# Minibinder variants against a Burkholderiales carrier domain-containing protein

A methionine on a helix of the target, a carrier domain-containing protein from Burkholderiales, offers a flexible, nonpolar side chain for a binder to cover. Nearby lie a loop proline, a tyrosine and a scattering of serines and acidic residues. The binder is a helical minibinder of 93 residues.

Target sequence: MKSAILKAVEIDARSHEDILDWMTGYLAARLRTDSGSIDVNKQFIEYGLDSADAMRMVGDLEDYLGFELSPSLPYQYPTIDALAQALADLSANR

Starting binder sequence: SEKKLEKAAEKLLPFALYVIENLAGEPPSVLEEAAEKFLDKNPDVKEIFKSDAEDKLYLSVKKKLKELGASKEDIFAFAVFFFVLYMVVMAEQ

In silico complex, binder last:
């Protein structure tokens, strides 16, 4: 009973770590590499992601998070670590 | 204000439709030029971006596009263009 209640509470919001793991895996798959080679402090532009790539990622993040996101977010938060933190904050404040 | 946001959305919507129909898949330089011309002609819309209300503007226009029957691909093209609008405004700051 306690475990199920704690799981239900955590389902309502994604943590920074959960989003970080999701995005690391997402970018690794996109780049055809493993998650361990992804530097979460490296800018998206340094990976060669263009505007279309960024907007595709935003769309997939919307599906993962369950709410709509602004297209401006990857410009405002241009690394996985920064964006994951911003998204965790948005998720907690829904 | 809500009225300024709605007026900006009404100005952006026809241009968003133009971009979806005519500029989807074009190089970044083409989208950037279109964005610059639009913003120059519509300073009230540019002010929305400068006031950090662009998120609300995006969602308003996206909703109107969906009401007009825009596909997921159309919405994606709009998102790319909106990102270019944002970048153009931020580069001028």
């Amino acid at each position: 009973m306690k475990s199920a209640i704690l799981k239900a509470v955590e389902i309502d919001a994604r943590s920074h770590e959960d989003i970080l793991d999701w995005m690391t895996g997402y970018l690794a798959a996109r780049l055809r590499t493993d998650s361990g080679s992804i530097d979460v402090n490296k800018q998206f532009i340094e990976y060669g992601l263009d505007s279309a790539d960024a907007m595709r990622m935003v769309g997939d993040l919307e599906d993962y998070l369950g709410f709509e996101l602004s297209p401006s977010l990857p410009y405002q938060y241009p690394t996985i670590d920064a964006l994951a933190q911003a998204l965790a904050d948005l998720s907690a404040n829904r | 204000s809500e009225k300024k946001l709605e007026k900006a959305a009404e100005k952006l919507l026809p241009f968003a439709l133009y971009v979806i129909e005519n500029l989807a898949g074009e190089p970044p330089s083409v989208l950037e030029e279109a964005a610059e011309k639009f913003l120059d002609k519509n300073p009230d819309v540019k002010e929305i971006f400068k006031s950090d209300a662009e998120d609300k503007l995006y969602l308003s226009v996206k909703k109107k596009l969906k009401e007009l029957g825009a596909s997921k691909e159309d919405i994606f093209a709009f998102a790319v263009f909106f990102f270019v609008l944002y970048m153009v405004v931020m580069a001028e700051q």

All structures and binding outcomes described here are computed, and none has been measured.

In the starting design, binder helix 5 surrounds target Met55 with Phe76, Ala79, Val80 and Phe83, then continues across target Tyr75. Binder helix 4 follows the target loop from Glu68 to Ser72. Each variant adds one mutation to the reference, meaning the best design so far, and is judged against it.

1. F76Q gives a large predicted loss. Binder Phe76, on helix 5, lies against target Ala52, Met55 and Arg56, whereas the glutamine variant cannot be placed on the target with confidence. A polar amide is probably a poor substitute for a broad ring over these nonpolar groups, which include the hydrocarbon stem of the arginine.

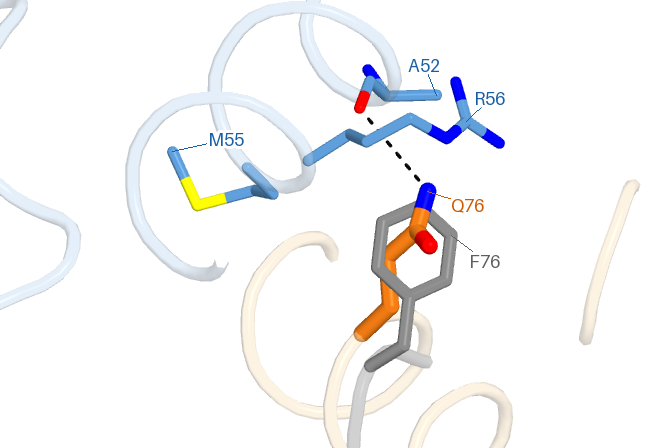
The F76Q site, with the old side chain in gray, the new one in orange, and target Ala52, Met55 and Arg56 in blue. In every panel, a dashed line is a polar contact in that particular model; a bond that most other predictions lack is treated as absent in the text.

2. E54M brings a predicted gain and becomes the reference. On binder helix 4, Glu54 hydrogen-bonds to target Gln76, while the methionine rests against target Ser72 instead. Binder Asp55 loses its hydrogen bond to that serine and its packing against target Ser70, and binder Phe83 loses touch with target Pro71. The gain may come from no longer holding a carboxylate, which prefers water, at the interface, though the contacts alone do not settle this.

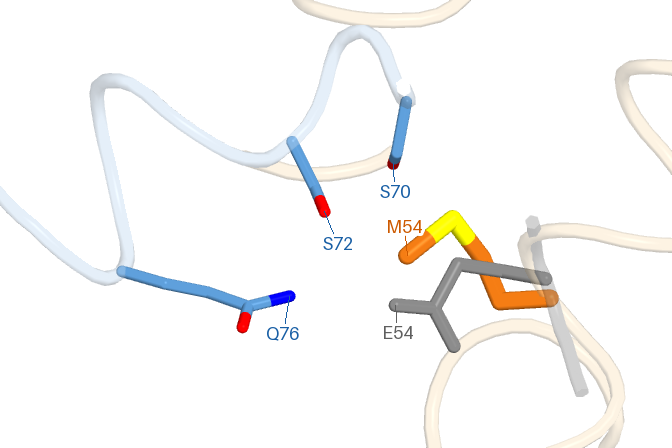
E54M beside target Ser70, Ser72 and Gln76.

3. With E73K, the predicted loss is large. Binder Glu73, on helix 5, has no persistent contact with the target, yet the lysine variant yields no reliable complex. Direct contacts do not explain this. Reversing the charge might disturb the binder's own helices or its longer-range electrostatics.

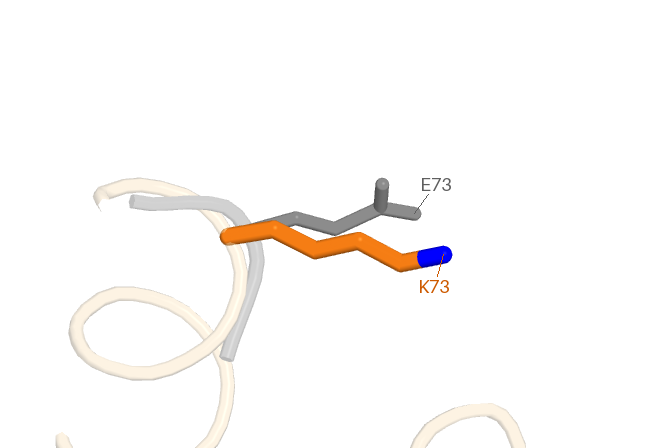
E73K on the binder, with no target residue near enough to draw.

4. F83V causes a large predicted loss. In the reference, Phe83 reaches from binder helix 5 to target Ser51, Met55 and Tyr75. Valine still meets target Met55 and Tyr75 but trades Ser51 for Pro71. Elsewhere, binder Phe76 parts from target Ala52 and binder Met90 from target Tyr75, although binder Asp55 regains its earlier serine contacts. The smaller, branched side chain probably underfills this central space and changes how the helix sits.

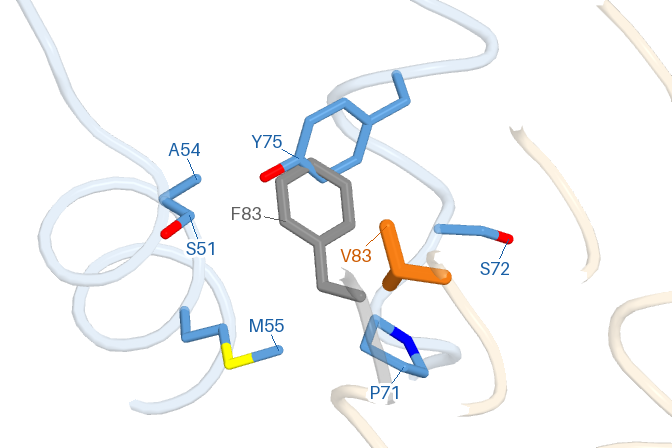
F83V among target Ser51, Ala54, Met55, Pro71, Ser72 and Tyr75.

5. K62R leads to a large predicted loss. Binder Lys62, on helix 4, forms a salt bridge with target Glu68, and with arginine the binder's placement becomes uncertain. Since the positive charge is retained, the shape of the group seems to matter too: a broad guanidinium may not fit where a compact amine does.

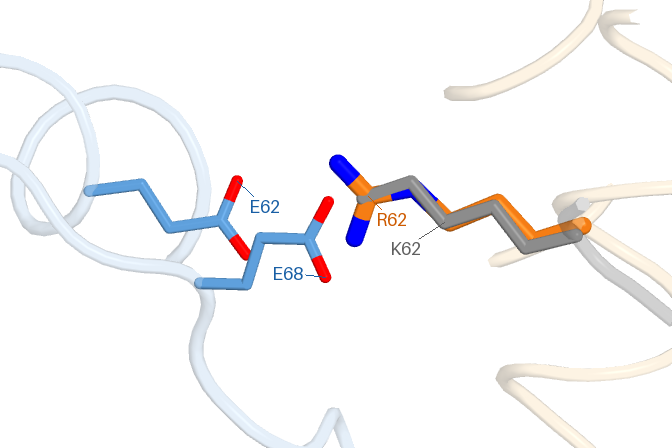
K62R opposite target Glu62 and Glu68.

6. K62S also produces a large predicted loss. Serine is neutral and too short to replace the lysine's bridge to target Glu68, and no dependable binding arrangement emerges. Together with the arginine result, this suggests that the position needs lysine's particular combination of charge, reach and slenderness.

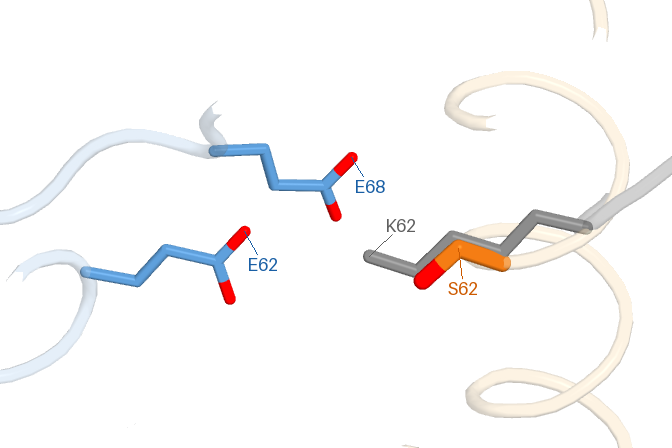
K62S, shown with target Glu62 and Glu68.

7. For F76M, the result is a large predicted loss. The ring's contacts with target Ala52, Met55 and Arg56 give way to a complex too uncertain to interpret. Methionine is nonpolar, so hydrophobicity alone appears insufficient, and the flat, rigid face of phenylalanine may be what suits this patch.

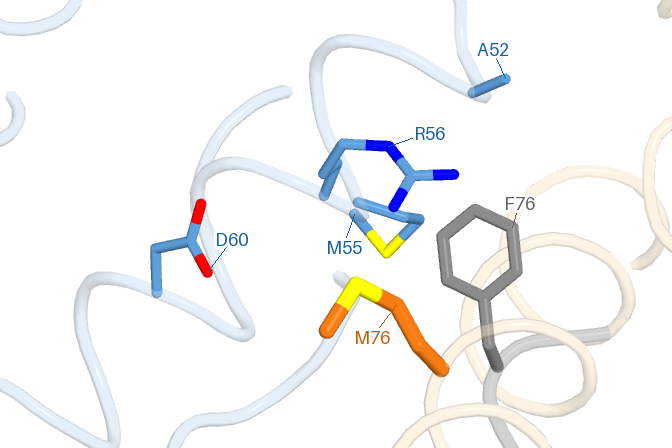
F76M near target Ala52, Met55, Arg56 and Asp60.

8. M90R incurs a large predicted loss. Binder Met90, near the end of helix 5, leans on target Tyr75, while the arginine variant has no well-defined position on the target. Arginine can stack against aromatic rings, but here a charge probably fits poorly among the nonpolar side chains around the tyrosine.

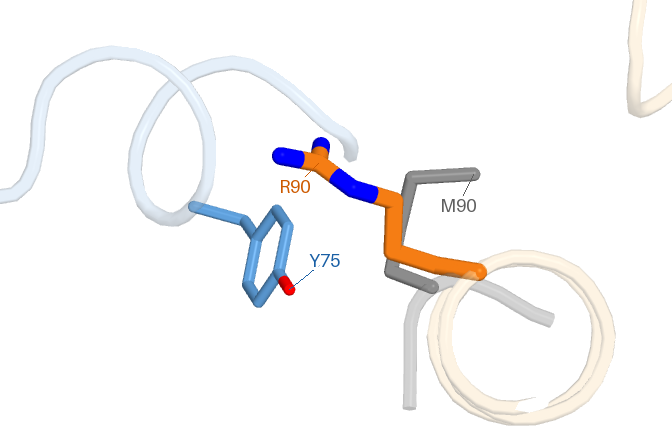
M90R next to target Tyr75.

9. Y58V comes out as a large predicted loss. Binder Tyr58, on helix 4, covers target Pro71, an example of the often favorable pairing of aromatic and proline rings. With valine, the complex is not reliably modelled. Its short side chain likely cannot supply the same cover.

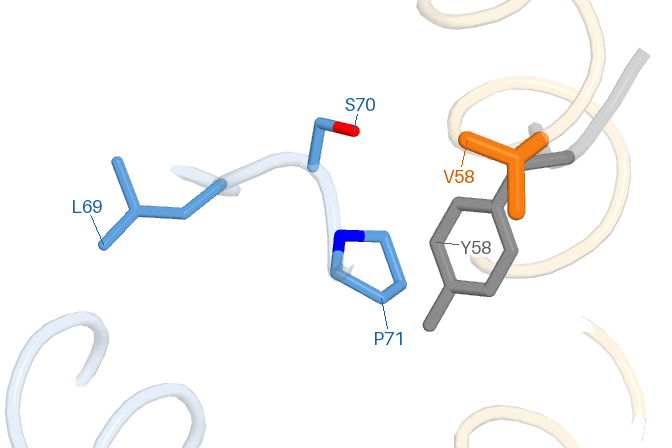
Y58V alongside target Leu69, Ser70 and Pro71.

10. F76S results in a large predicted loss. Serine removes nearly all the surface that meets target Ala52, Met55 and Arg56, and the binding mode is left unresolved. Glutamine, methionine and serine differ in size and polarity but all lack the aromatic ring, which is the simplest explanation for their shared outcome.

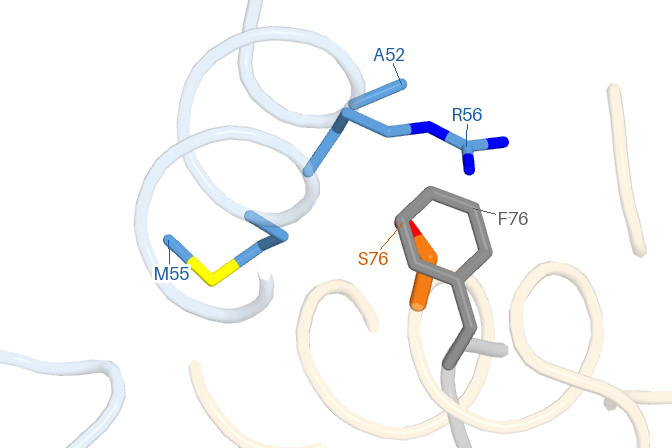
F76S facing target Ala52, Met55 and Arg56.

11. L59F delivers a large predicted gain and joins E54M in the reference. Leu59, on binder helix 4, only grazes target Glu68, whereas phenylalanine settles against both Glu68 and Leu69 of the target. The larger ring appears to fill a gap between the helix and the loop. Even a charged residue such as glutamate has methylene groups for a ring to cover.

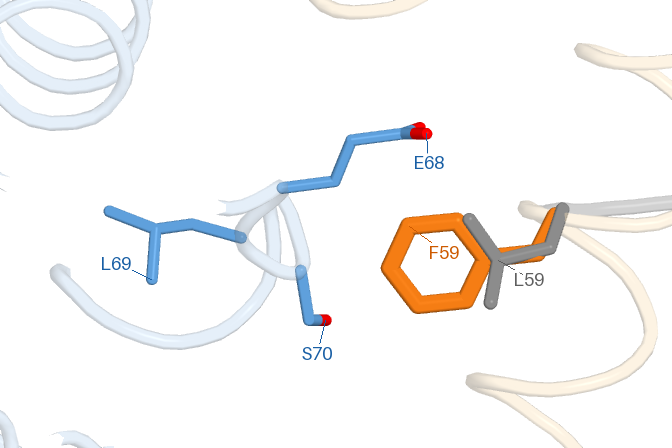
L59F with target Glu68, Leu69 and Ser70.

12. A79I shows a large predicted loss. Binder Ala79, on helix 5, sits against target Met55, and the isoleucine variant finds no convincing fit. Isoleucine branches right beside the backbone, so it may crowd a spot where binder and target approach closely.

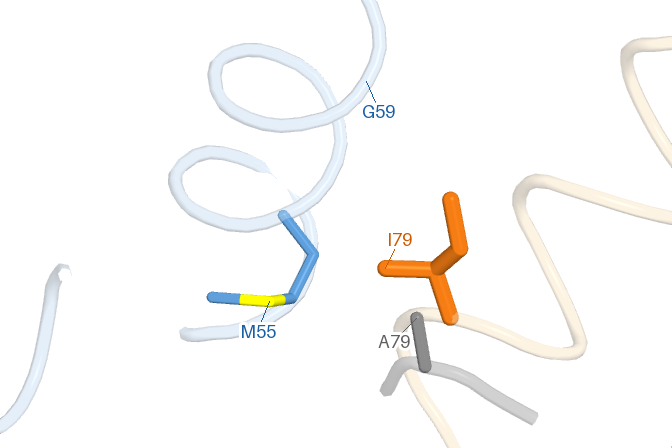
A79I near target Met55 and Gly59.

13. P28D yields a predicted gain and is carried forward. Pro28, on binder helix 2, makes no lasting target contact. Aspartate nestles against target Ser51 and hydrogen-bonds with it, including to its backbone. Binder Val80 now also meets that serine, and binder Phe83 extends to target Ala54 and Pro74. These additions apparently outweigh any repulsion from the nearby target Asp50, although the effect of adding aspartate cannot be separated from that of removing proline.

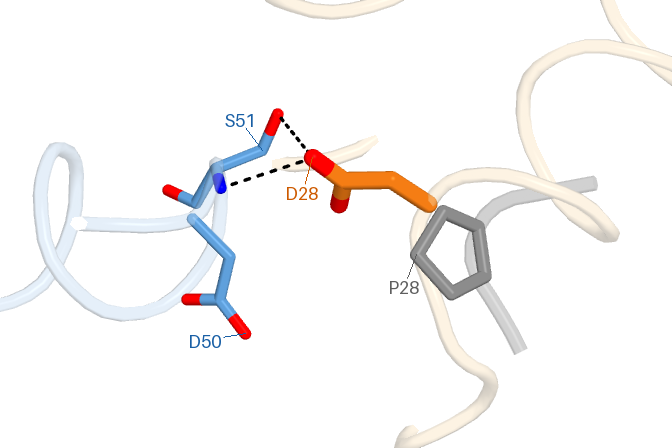
P28D beside target Asp50 and Ser51.

14. D55T leaves predicted binding about level, and the reference stands. Binder Asp55, on helix 4, hydrogen-bonds to target Ser70, which threonine merely brushes. That hydrogen bond therefore seems to contribute little overall, perhaps because water serves the serine about as well.

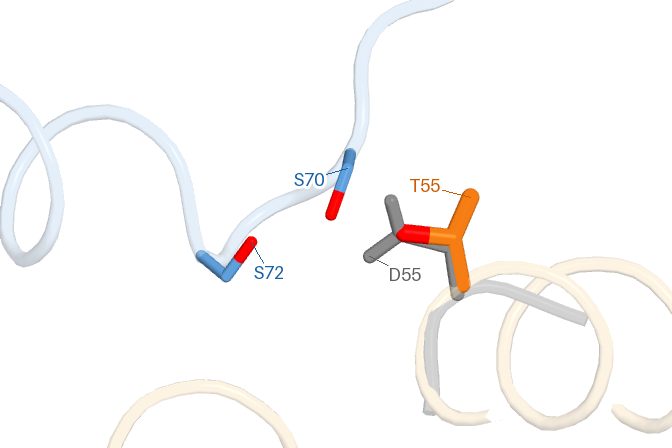
D55T near target Ser70 and Ser72.

15. A79N makes no appreciable predicted difference and is not kept. Asparagine touches target Met55 as alanine does, and binder Tyr58 picks up a contact with target Ser70. The position evidently accepts something larger than alanine, which points to shape as the trouble with isoleucine.

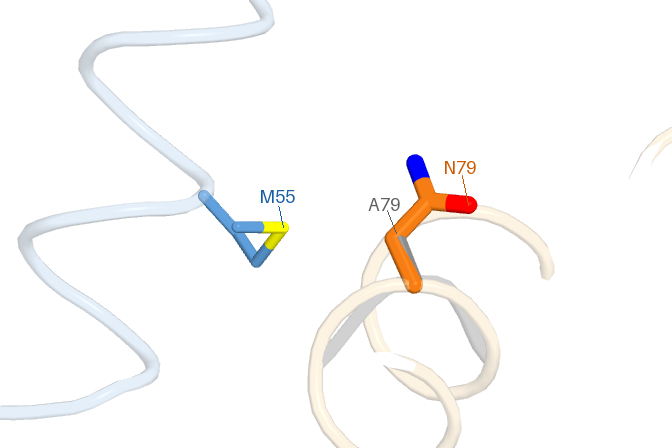
A79N next to target Met55.

16. With D55S, the prediction is essentially unchanged, so aspartate stays. Serine preserves the hydrogen bond to target Ser70 without the negative charge. Read alongside the threonine variant, this implies that neither the charge nor the bond is essential, at least among small polar side chains.

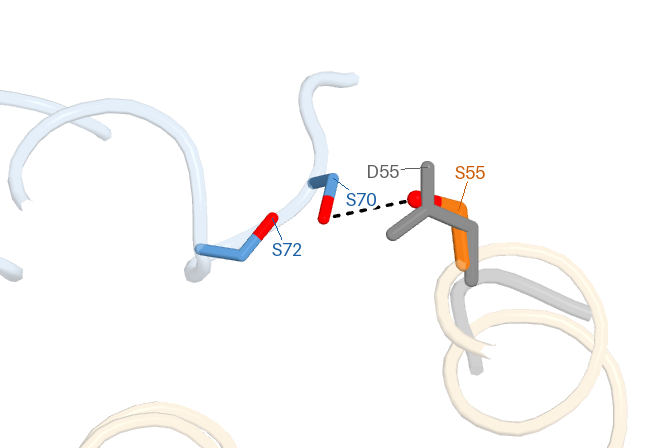
D55S, shown with target Ser70 and Ser72.

17. A79R is predicted to be roughly neutral, and the reference keeps alanine. Arginine maintains the contact with target Met55, adds a hydrogen bond to its backbone and reaches target Pro71. Meanwhile, binder Phe83 loses target Ala54 and Pro74, and binder Tyr86 loses target Gln76, so the changes may cancel. Like asparagine, arginine is unbranched at its first side-chain carbon, which may let it steer its bulk out of the tight spot.

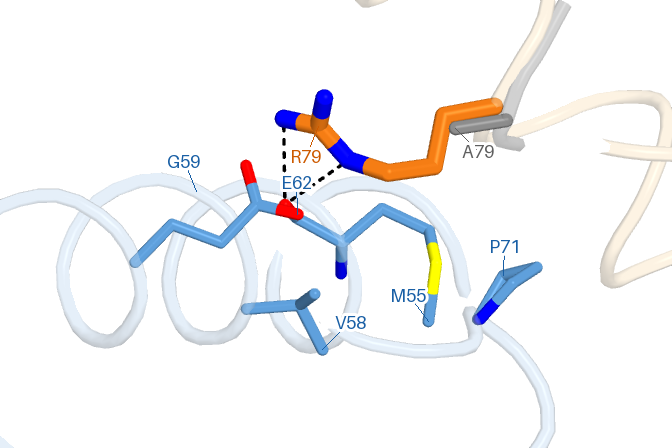
A79R among target Met55, Val58, Gly59, Glu62 and Pro71.

The best design combines E54M, L59F and P28D. It shows a large predicted gain over the start, and its interface is modelled with confidence.

Final binder sequence: SEKKLEKAAEKLLPFALYVIENLAGEPDSVLEEAAEKFLDKNPDVKEIFKSDAMDKLYFSVKKKLKELGASKEDIFAFAVFFFVLYMVVMAEQ

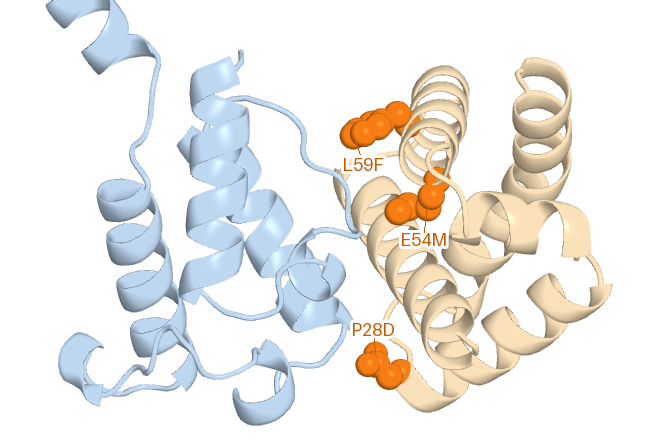
The whole final complex, with the target in pale blue, the binder in pale orange and the side chains that differ from the start as orange spheres.

Against this target, the predictions favor aromatic cover over both the Met55 patch and the neighboring loop. Binder Phe76 lies across target Ala52, Met55 and Arg56, and binder Phe83 spans from target Met55 to Tyr75. Along the loop, binder Tyr58 covers target Pro71, while binder Phe59 meets target Glu68 and, in the final model, Ser70. Each of these rings outperforms every nonaromatic alternative examined. Binder Val80, Phe82, Tyr86 and Met87 complete the surface, but no variant tests them.

Around that core, the predictions favor methionine at binder position 54 against target Ser72 and at position 90 against target Tyr75. They also favor lysine at binder position 62 to pair with target Glu68, and aspartate at position 28 to hydrogen-bond with target Ser51. Binder position 55 tolerates small polar residues, and position 79 accepts alanine, asparagine or arginine. The changes to avoid in the binder are removing the tested aromatic rings, replacing Lys62 even with arginine, putting arginine at position 90, and introducing isoleucine, or probably any similarly branched residue, at position 79. Binder Glu73 is also best retained, since reversing its charge brings a large predicted loss despite its lack of a steady contact with the target.